An exposed stretch of β-strand that mixes lysines and aspartates with a few aliphatic side chains poses an awkward chemical problem. A binder must accommodate charges of both signs, cover the nonpolar surface and replace the hydrogen bonds that polar groups otherwise make with water. Such a site, on a bacterial OB-fold domain-containing protein from Endozoicomonas, was the target for a series of nanobody variants. All structures were predicted, and the outcomes were computed from them rather than measured.

Target sequence: MNKTLTAFLAASTIALTTGNAFAEYTGPGSTPKISDVASINKNPIDDTQVELTGYLTKKIDKETYLFSDGKDSIQVEIDSEDLPHVSINEKTQVKISGEVEAGSFETTEIEVEKISII

Starting nanobody: QVQLVESGGGLVQPGGSLRLSCAASGFDFDLSLMNWVRQPPGKGLEWVSDINQDGTDKTYADSVEGRFTIIRDNDKKMVYLQMTSLKTEDTAVYYCARGYAYFNSDGWEFNFDYEGQGTQVTVSS

Backbone model:
């Protein structure tokens, strides 16, 4: 059994998924959140809300990372203050939410509003 | 003015070694993710390796892992590529570049804002 795997609080992420069923209308007329990177890259629409699960695979700059959902990658911006208070690395699975930032002369990216370890 | 100047290429036999150098100027090198890319004859660009700002995270293409080592010297504003166990397939023009690259379902995405002029590496018996 792998004792080193407990350091990233993997068990705590399971509890966070049960609370959202009561918070938000998701029926007809609502706009679903985009949940895969390839869809964002294929048709980037500014201010679109996203919720993605995956990995911060590379630190590009002080507050800029490459994020992968296992298939495709996208640039994300995460303020240093919003990072988890425990060490994370390229093997730590995270859930991010935020919005797409897209423009004619800009790299498409996600402005991350919330990040949590899963 | 931003400049990246590659050097150290040449003709070498299979199994040989070379060290490529890239001298950087005109930008804040210590804050930049740096890369080596190459262009084999008659082919498109291939990403080879990258190194983060303080040199603690290095990644390599599968085809070169275990044979090539990327190194940076922030005091001298230099990036190096130490190449060993060279193969004829490593024949290419080698460029250093500021930025990043990744492979998506639609192919390679290159996000480089500055590239050097390149140095030729030829591996031939």
């Amino acid at each position: 059994m792998n004792k080193t795997l407990t350091a990233f609080l993997a068990a705590s992420t399971i509890a966070l998924t049960t609370g959202n069923a009561f918070a938000e209308y998701t029926g007809p007329g609502s706009t679903p959140k985009i949940s895969d990177v390839a869809s964002i890259n294929k048709n980037p629409i500014d201010d679109t809300q996203v919720e993605l699960t995956g990995y911060l695979t590379k630190k590009i700059d002080k507050e800029t990372y490459l994020f992968s959902d296992g298939k495709d990658s996208i640039q994300v911006e995460i303020d240093s203050e919003d990072l988890p208070h425990v060490s994370i690395n390229e093997k730590t699975q995270v859930k991010i939410s935020g919005e797409v930032e897209a423009g004619s002369f800009e790299t498409t990216e996600i402005e991350v509003e919330k990040i949590s370890i899963i | 003015q931003v400049q990246l100047v590659e050097s150290g290429g040449g003709l070498v036999q299979p199994g040989g070694s070379l060290r490529l150098s890239c001298a950087a100027s005109g930008f804040d090198f210590d804050l930049s993710l740096m890369n080596w890319v190459r262009q084999p004859p008659g082919k498109g660009l291939e990403w080879v390796s990258d190194i983060n700002q303080d040199g603690t995270d290095k990644t390599y293409a599968d085809s070169v892992e275990g044979r090539f080592t990327i190194i940076r010297d922030n005091d001298k504003k230099m990036v190096y590529l130490q190449m060993t166990s060279l193969k004829t397939e490593d024949t290419a023009v080698y460029y250093c570049a500021r930025g990043y690259a990744y492979f998506n379902s639609d192919g390679w995405e290159f996000n480089f804002d500055y590239e050097g002029q390149g140095t030729q590496v030829t591996v031939s018996s």

Numbering ran sequentially along each chain, without an antibody scheme. Each variant carried one change in the binder and was compared with the baseline, the best design up to that point.

## Variant 1: S32K

S32K replaced a small hydroxyl side chain in the first binding loop, CDR1, with a long cationic one. The starting design had no reliable pose, so the contacts of S32 were unknown. Under this variant, interaction with the target was predicted to be disfavoured. The pose remained uncertain, leaving no structural explanation.

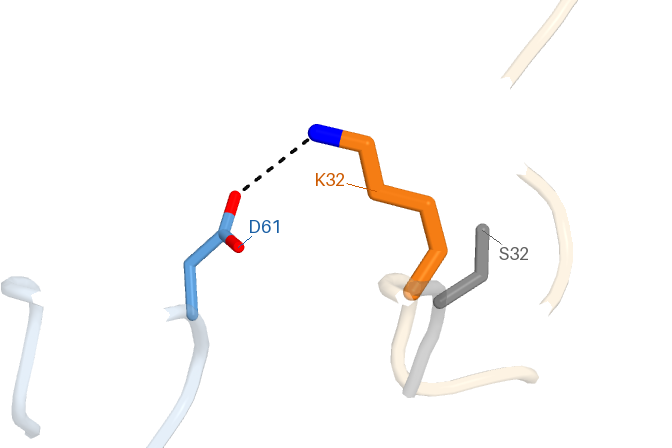
S32K near target D61, with the old side chain in gray, the new one in orange and the target residue in blue. Here and below, any dashes link polar atoms that lie close in one sampled model; the text follows the consensus of the predictions, so the two can differ.

## Variant 2: Q53Y

Q53Y put an aromatic ring in place of a CDR2 glutamine whose contacts were also undefined. The binder with Q53Y was predicted to underperform the baseline. It could not be placed with confidence either, and the starting design was retained.

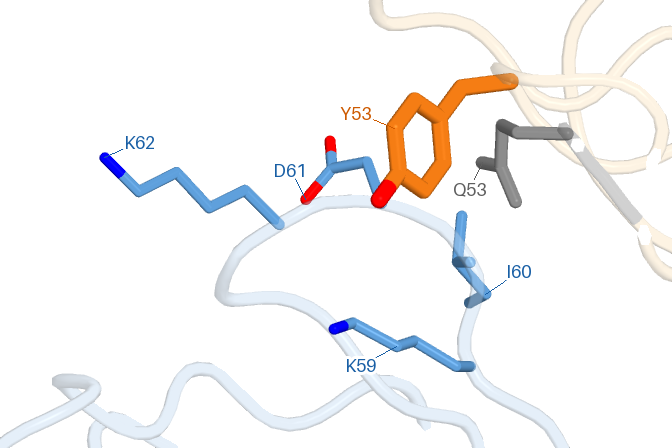
Q53Y with target K59, I60, D61 and K62.

## Variant 3: L31D

L31D exchanged a CDR1 leucine, which had no assignable partner, for a carboxylate. The main finding was that it strengthened the modelled interaction. A defined pose emerged, in which D31 formed a salt bridge with target K59, lay against target K62 and hydrogen-bonded to that residue's backbone. An acid probably suited these lysines better than a hydrocarbon did. L31D was carried forward.

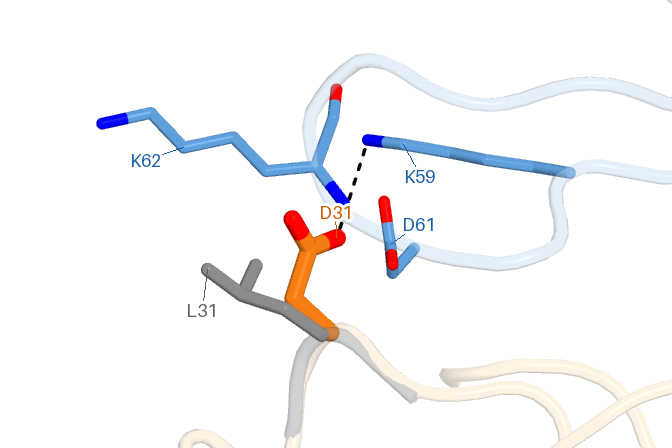
L31D with target K59, D61 and K62, the old binder superimposed on the new pose.

## Variant 4: Q53F

Q53F removed a glutamine that now rested against target K59 and hydrogen-bonded to its backbone. In the prediction, this variant looked like a worse binder than the baseline. Its placement became unreliable, possibly because a phenyl ring could not supply the amide's hydrogen bond.

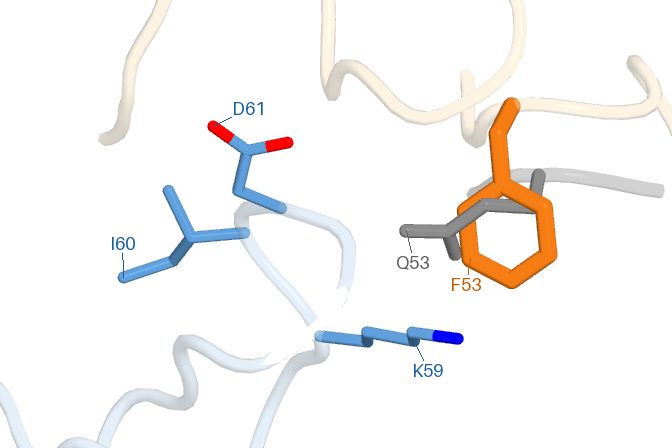
Q53F with target K59, I60 and D61.

## Variant 5: S32K

S32K was next made alongside D31, in a baseline where S32 only grazed target I60. It was computed to be strongly beneficial for binding and was kept. The pose shifted, and K32 lay against target D61 in a salt bridge. Binder D31 lost its bridge to target K59 and its hydrogen bond to the target K62 backbone, and came near the like charge of D61. The new ion pair apparently outweighed these costs. Because the same change had ranked worse in the starting design, its value seemed to depend on D31.

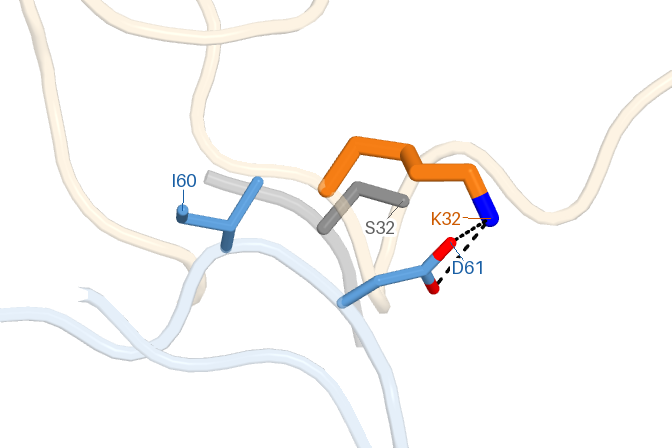
S32K with target I60 and D61.

## Variant 6: D31I

D31I placed a branched hydrocarbon where the aspartate, although close to target D61, touched target K62 and formed a salt bridge with it. Under this variant, the predicted interaction was heavily disfavoured. No dependable pose remained, suggesting that the carboxylate had contributed more than its repulsion from D61 had cost.

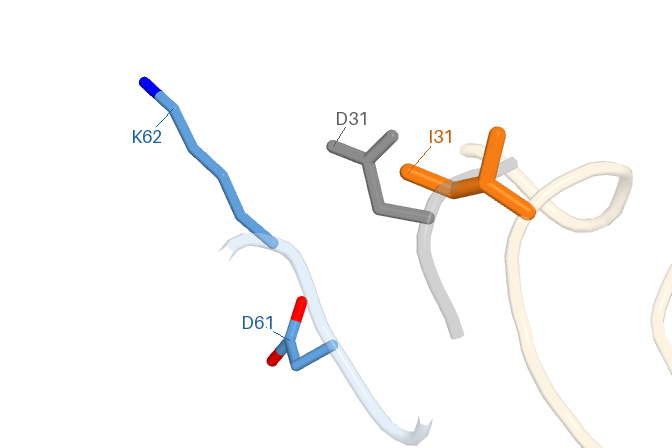
D31I with target D61 and K62.

## Variant 7: E109G

E109G removed an acidic CDR3 side chain that had no persistent contact with the target. The binder with E109G was predicted to outbind the baseline and replaced it. G109 made no stable contact either, and binder Y102 no longer rested on target L66, so the contacts did not explain the gain. Greater loop flexibility or reduced negative charge may have contributed.

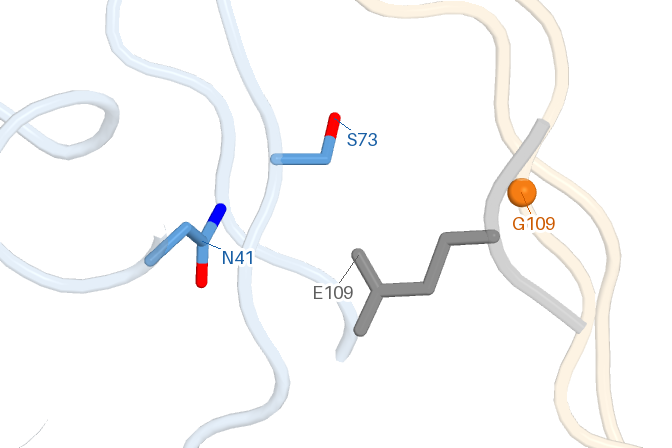
E109G with target N41 and S73.

## Variant 8: F103V

F103V shrank a CDR3 residue that only brushed target K71. The change left the computed interaction essentially unaltered and was not adopted. Valine made the same glancing contact, which suggested that the ring had added little to the interface.

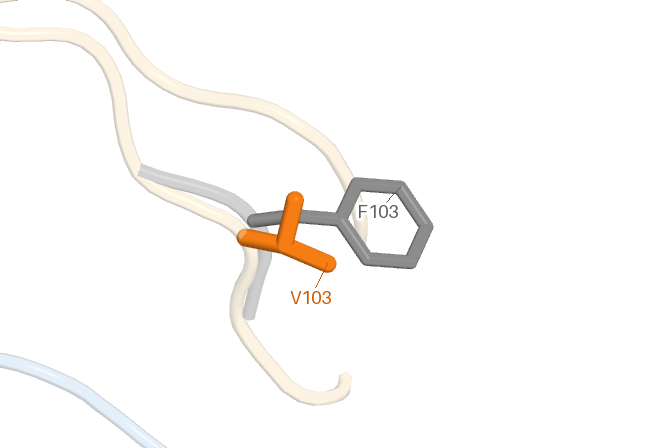
F103V, with no target residue near enough to be drawn.

## Variant 9: Y100F

Y100F deleted the hydroxyl of a CDR3 tyrosine that lay across target I60, L66 and Q75 and hydrogen-bonded to Q75. As modelled, the variant looked like a poorer binder than the baseline. F100 preserved the packing, and binder D31 gained contact with target K62, but the hydrogen bond was gone. The hydroxyl therefore appeared useful as a partner for the target's amide.

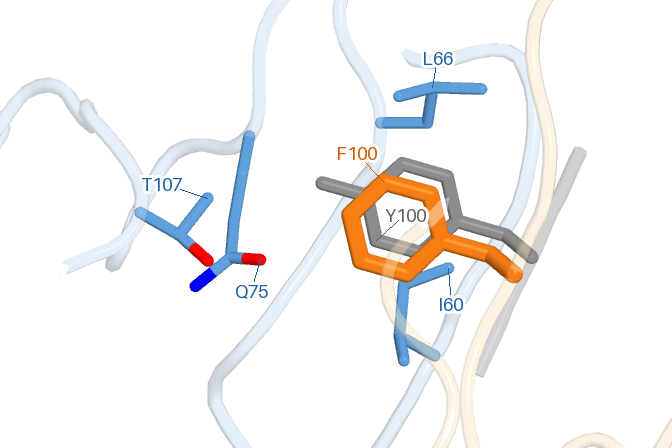
Y100F with target I60, L66, Q75 and T107.

## Variant 10: W108F

W108F substituted a smaller ring for a CDR3 tryptophan with no consistent target partner. Relative to the baseline, it was predicted to be about neutral for binding. F108 likewise made no lasting contact, probably explaining the tolerance, and tryptophan was retained.

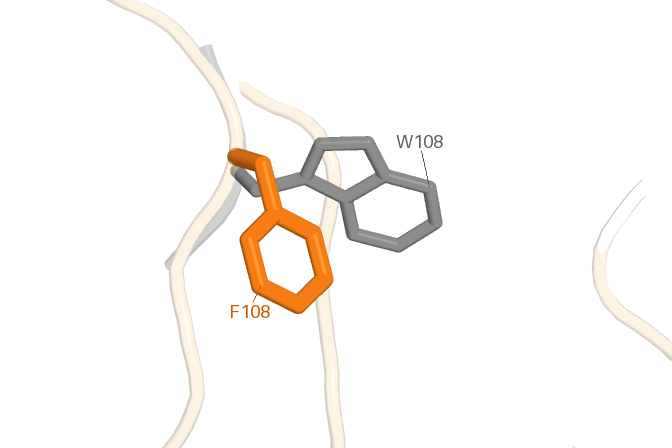
W108F, with no target residue within drawing range.

## Variant 11: N104Q

N104Q lengthened by one methylene a CDR3 amide that sat against target D72 and hydrogen-bonded to the backbone of target S73. Under this variant, interaction with the target was expected to be disfavoured. Q104 kept both contacts, but the pose shifted. The longer side chain may have maintained them only by displacing the binder.

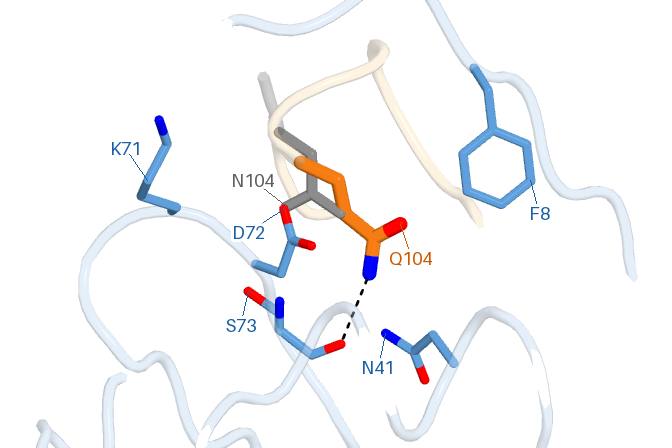
N104Q with target F8, N41, K71, D72 and S73, the old binder superimposed on the new pose.

## Variant 12: Q53F

Q53F was repeated with K32 and G109 present, in a baseline where Q53 still hydrogen-bonded to the backbone of target K59. The resulting binder was predicted to underperform the baseline by a wide margin. F53 lost the bond and scarcely reached K59. Together with variant 4, this suggested that a nonpolar ring could not stand in for the amide.

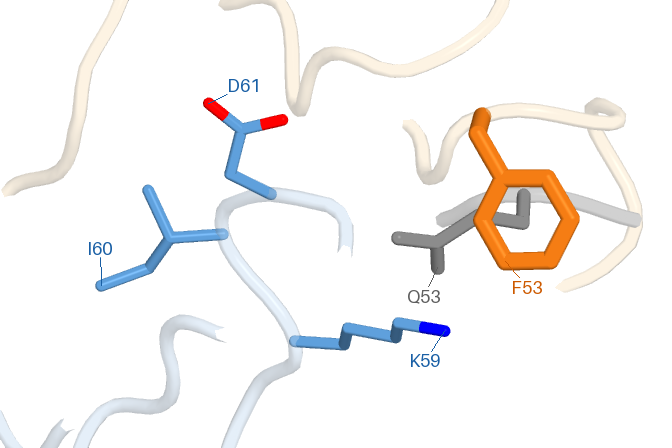
Q53F beside target K59, I60 and D61.

## Variant 13: D31G

D31G removed the side chain of an aspartate whose only notable interaction in this baseline was its proximity to the like charge of target D61. The change weakened the predicted interaction. G31 made only marginal contact with target I60, D61 and K62. The contacts did not account for the loss, although aspartate may have helped through longer-range attraction to the nearby lysines or by shaping CDR1.

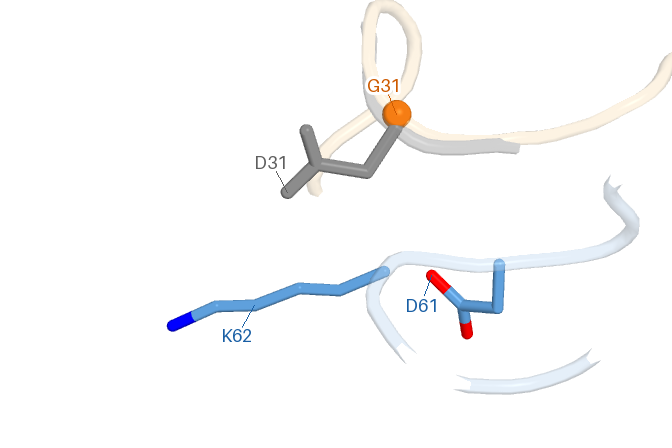
D31G with target D61 and K62.

## Variant 14: Y100N

Y100N put a short amide in place of the tyrosine that covered target I60, L66 and Q75 and hydrogen-bonded to the last. The variant looked, by computation, like a much worse binder than the baseline. It had no trustworthy pose. The penalty exceeded that of Y100F, implying that the ring's packing mattered in addition to the hydroxyl.

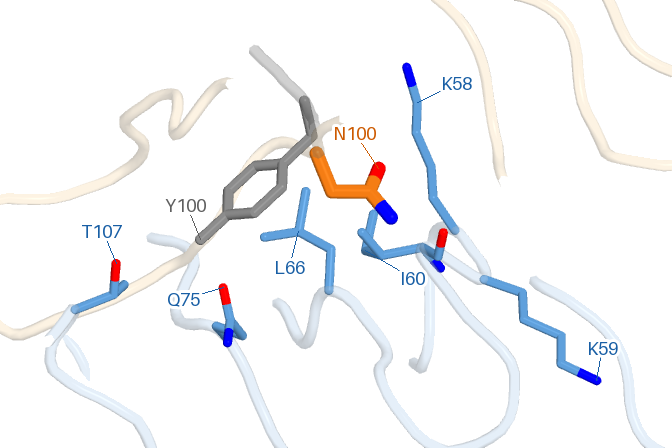
Y100N with target K58, K59, I60, L66, Q75 and T107, the variant superimposed on the baseline pose.

## Variant 15: N104Y

N104Y introduced a bulky phenol where asparagine met target D72 and bonded to the target S73 backbone. It was predicted to be highly detrimental to binding. Y104 still touched D72, but the hydrogen bond disappeared and the binder moved. Binder Y102 regained target L66, and binder F103 formed a main-chain hydrogen bond with the S73 backbone. These gains apparently could not offset the loss of a compact, well-placed amide.

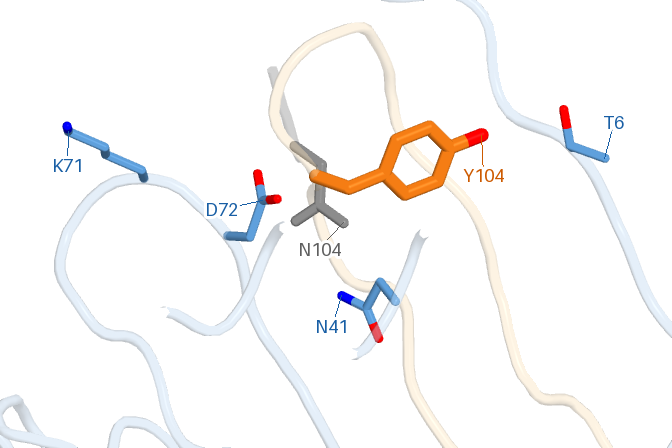
N104Y with target T6, N41, K71 and D72, the old binder superimposed on the new pose.

## Variant 16: N111P

N111P replaced an asparagine late in CDR3 that hydrogen-bonded to target Q75 and T107. Under this variant, the modelled interaction was strongly disfavoured. The binder could no longer be positioned reliably. Proline lacks a polar side chain and restricts the backbone, and either property could have been responsible.

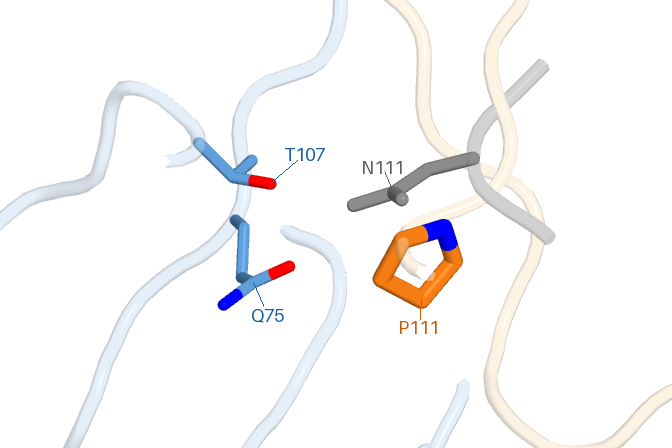
N111P with target Q75 and T107, the variant superimposed on the baseline pose.

## Variant 17: N104K

N104K placed a positive charge where asparagine contacted target D72 and hydrogen-bonded to the main chain of target S73. The binder with N104K was predicted to fall far short of the baseline. K104 merely skimmed target K71 and D72, forming neither a salt bridge nor the original hydrogen bond. Like glutamine and tyrosine, lysine was probably too large for the geometry that asparagine satisfied.

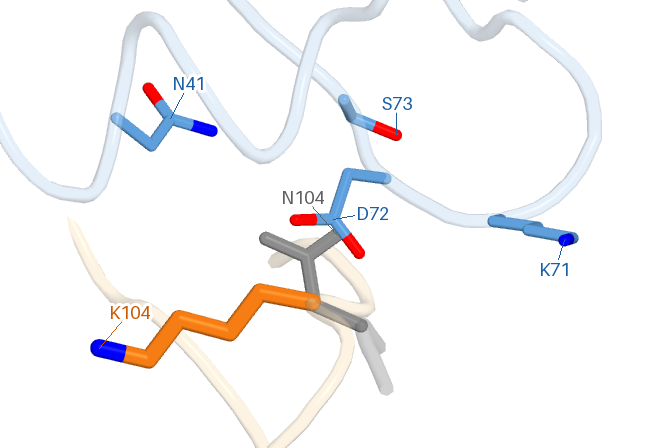
N104K with target N41, K71, D72 and S73.

## The resulting interface

The best design combined L31D, S32K and E109G. It had a confidently modelled interface and was predicted to bind far better than the starting nanobody.

Final nanobody: QVQLVESGGGLVQPGGSLRLSCAASGFDFDDKLMNWVRQPPGKGLEWVSDINQDGTDKTYADSVEGRFTIIRDNDKKMVYLQMTSLKTEDTAVYYCARGYAYFNSDGWGFNFDYEGQGTQVTVSS

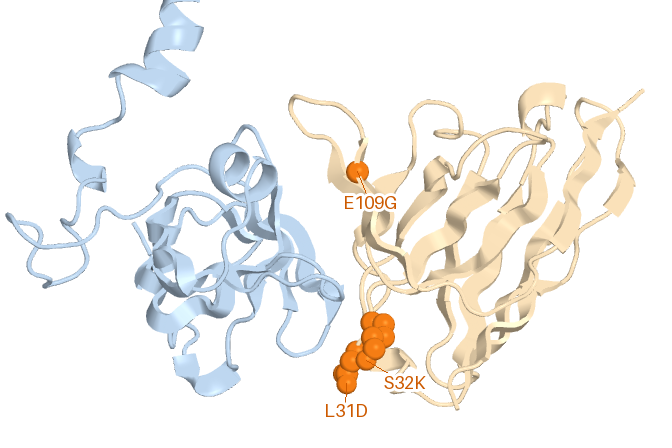
The final complex, with the target in pale blue, the binder in pale orange and side chains that differ from the start as orange spheres.

Along the target segment from K58 to D61, the predictions favoured complementary charges and hydrogen bonds to the backbone. Lysine at binder position 32 paired with target D61, and glutamine at 53 engaged the main chain of target K59. Aspartate was preferred at binder position 31 over leucine, isoleucine and glycine, despite its acidic neighbour on the target. Binder L33 lay against target I60 with a hydrogen bond between their backbones, while binder D50 and T59 met target K58 through a salt bridge and a hydrogen bond, respectively. L33, D50 and T59 were never varied.

In CDR3, the predictions favoured tyrosine at 100, with its ring over target I60 and L66 and its hydroxyl available to target Q75. They also favoured short amides at binder positions 104, for the target S73 backbone, and 111, for target Q75 and T107. Binder Y102 and S105, also unvaried, contacted target S73 and D72, respectively. Outside the main contacts, binder positions 103 and 108 tolerated smaller hydrophobic residues, and 109 fared better as glycine. The changes to avoid, on these predictions, were aromatic rings at 53, loss of the hydroxyl or ring at 100, larger side chains at 104 and proline at 111.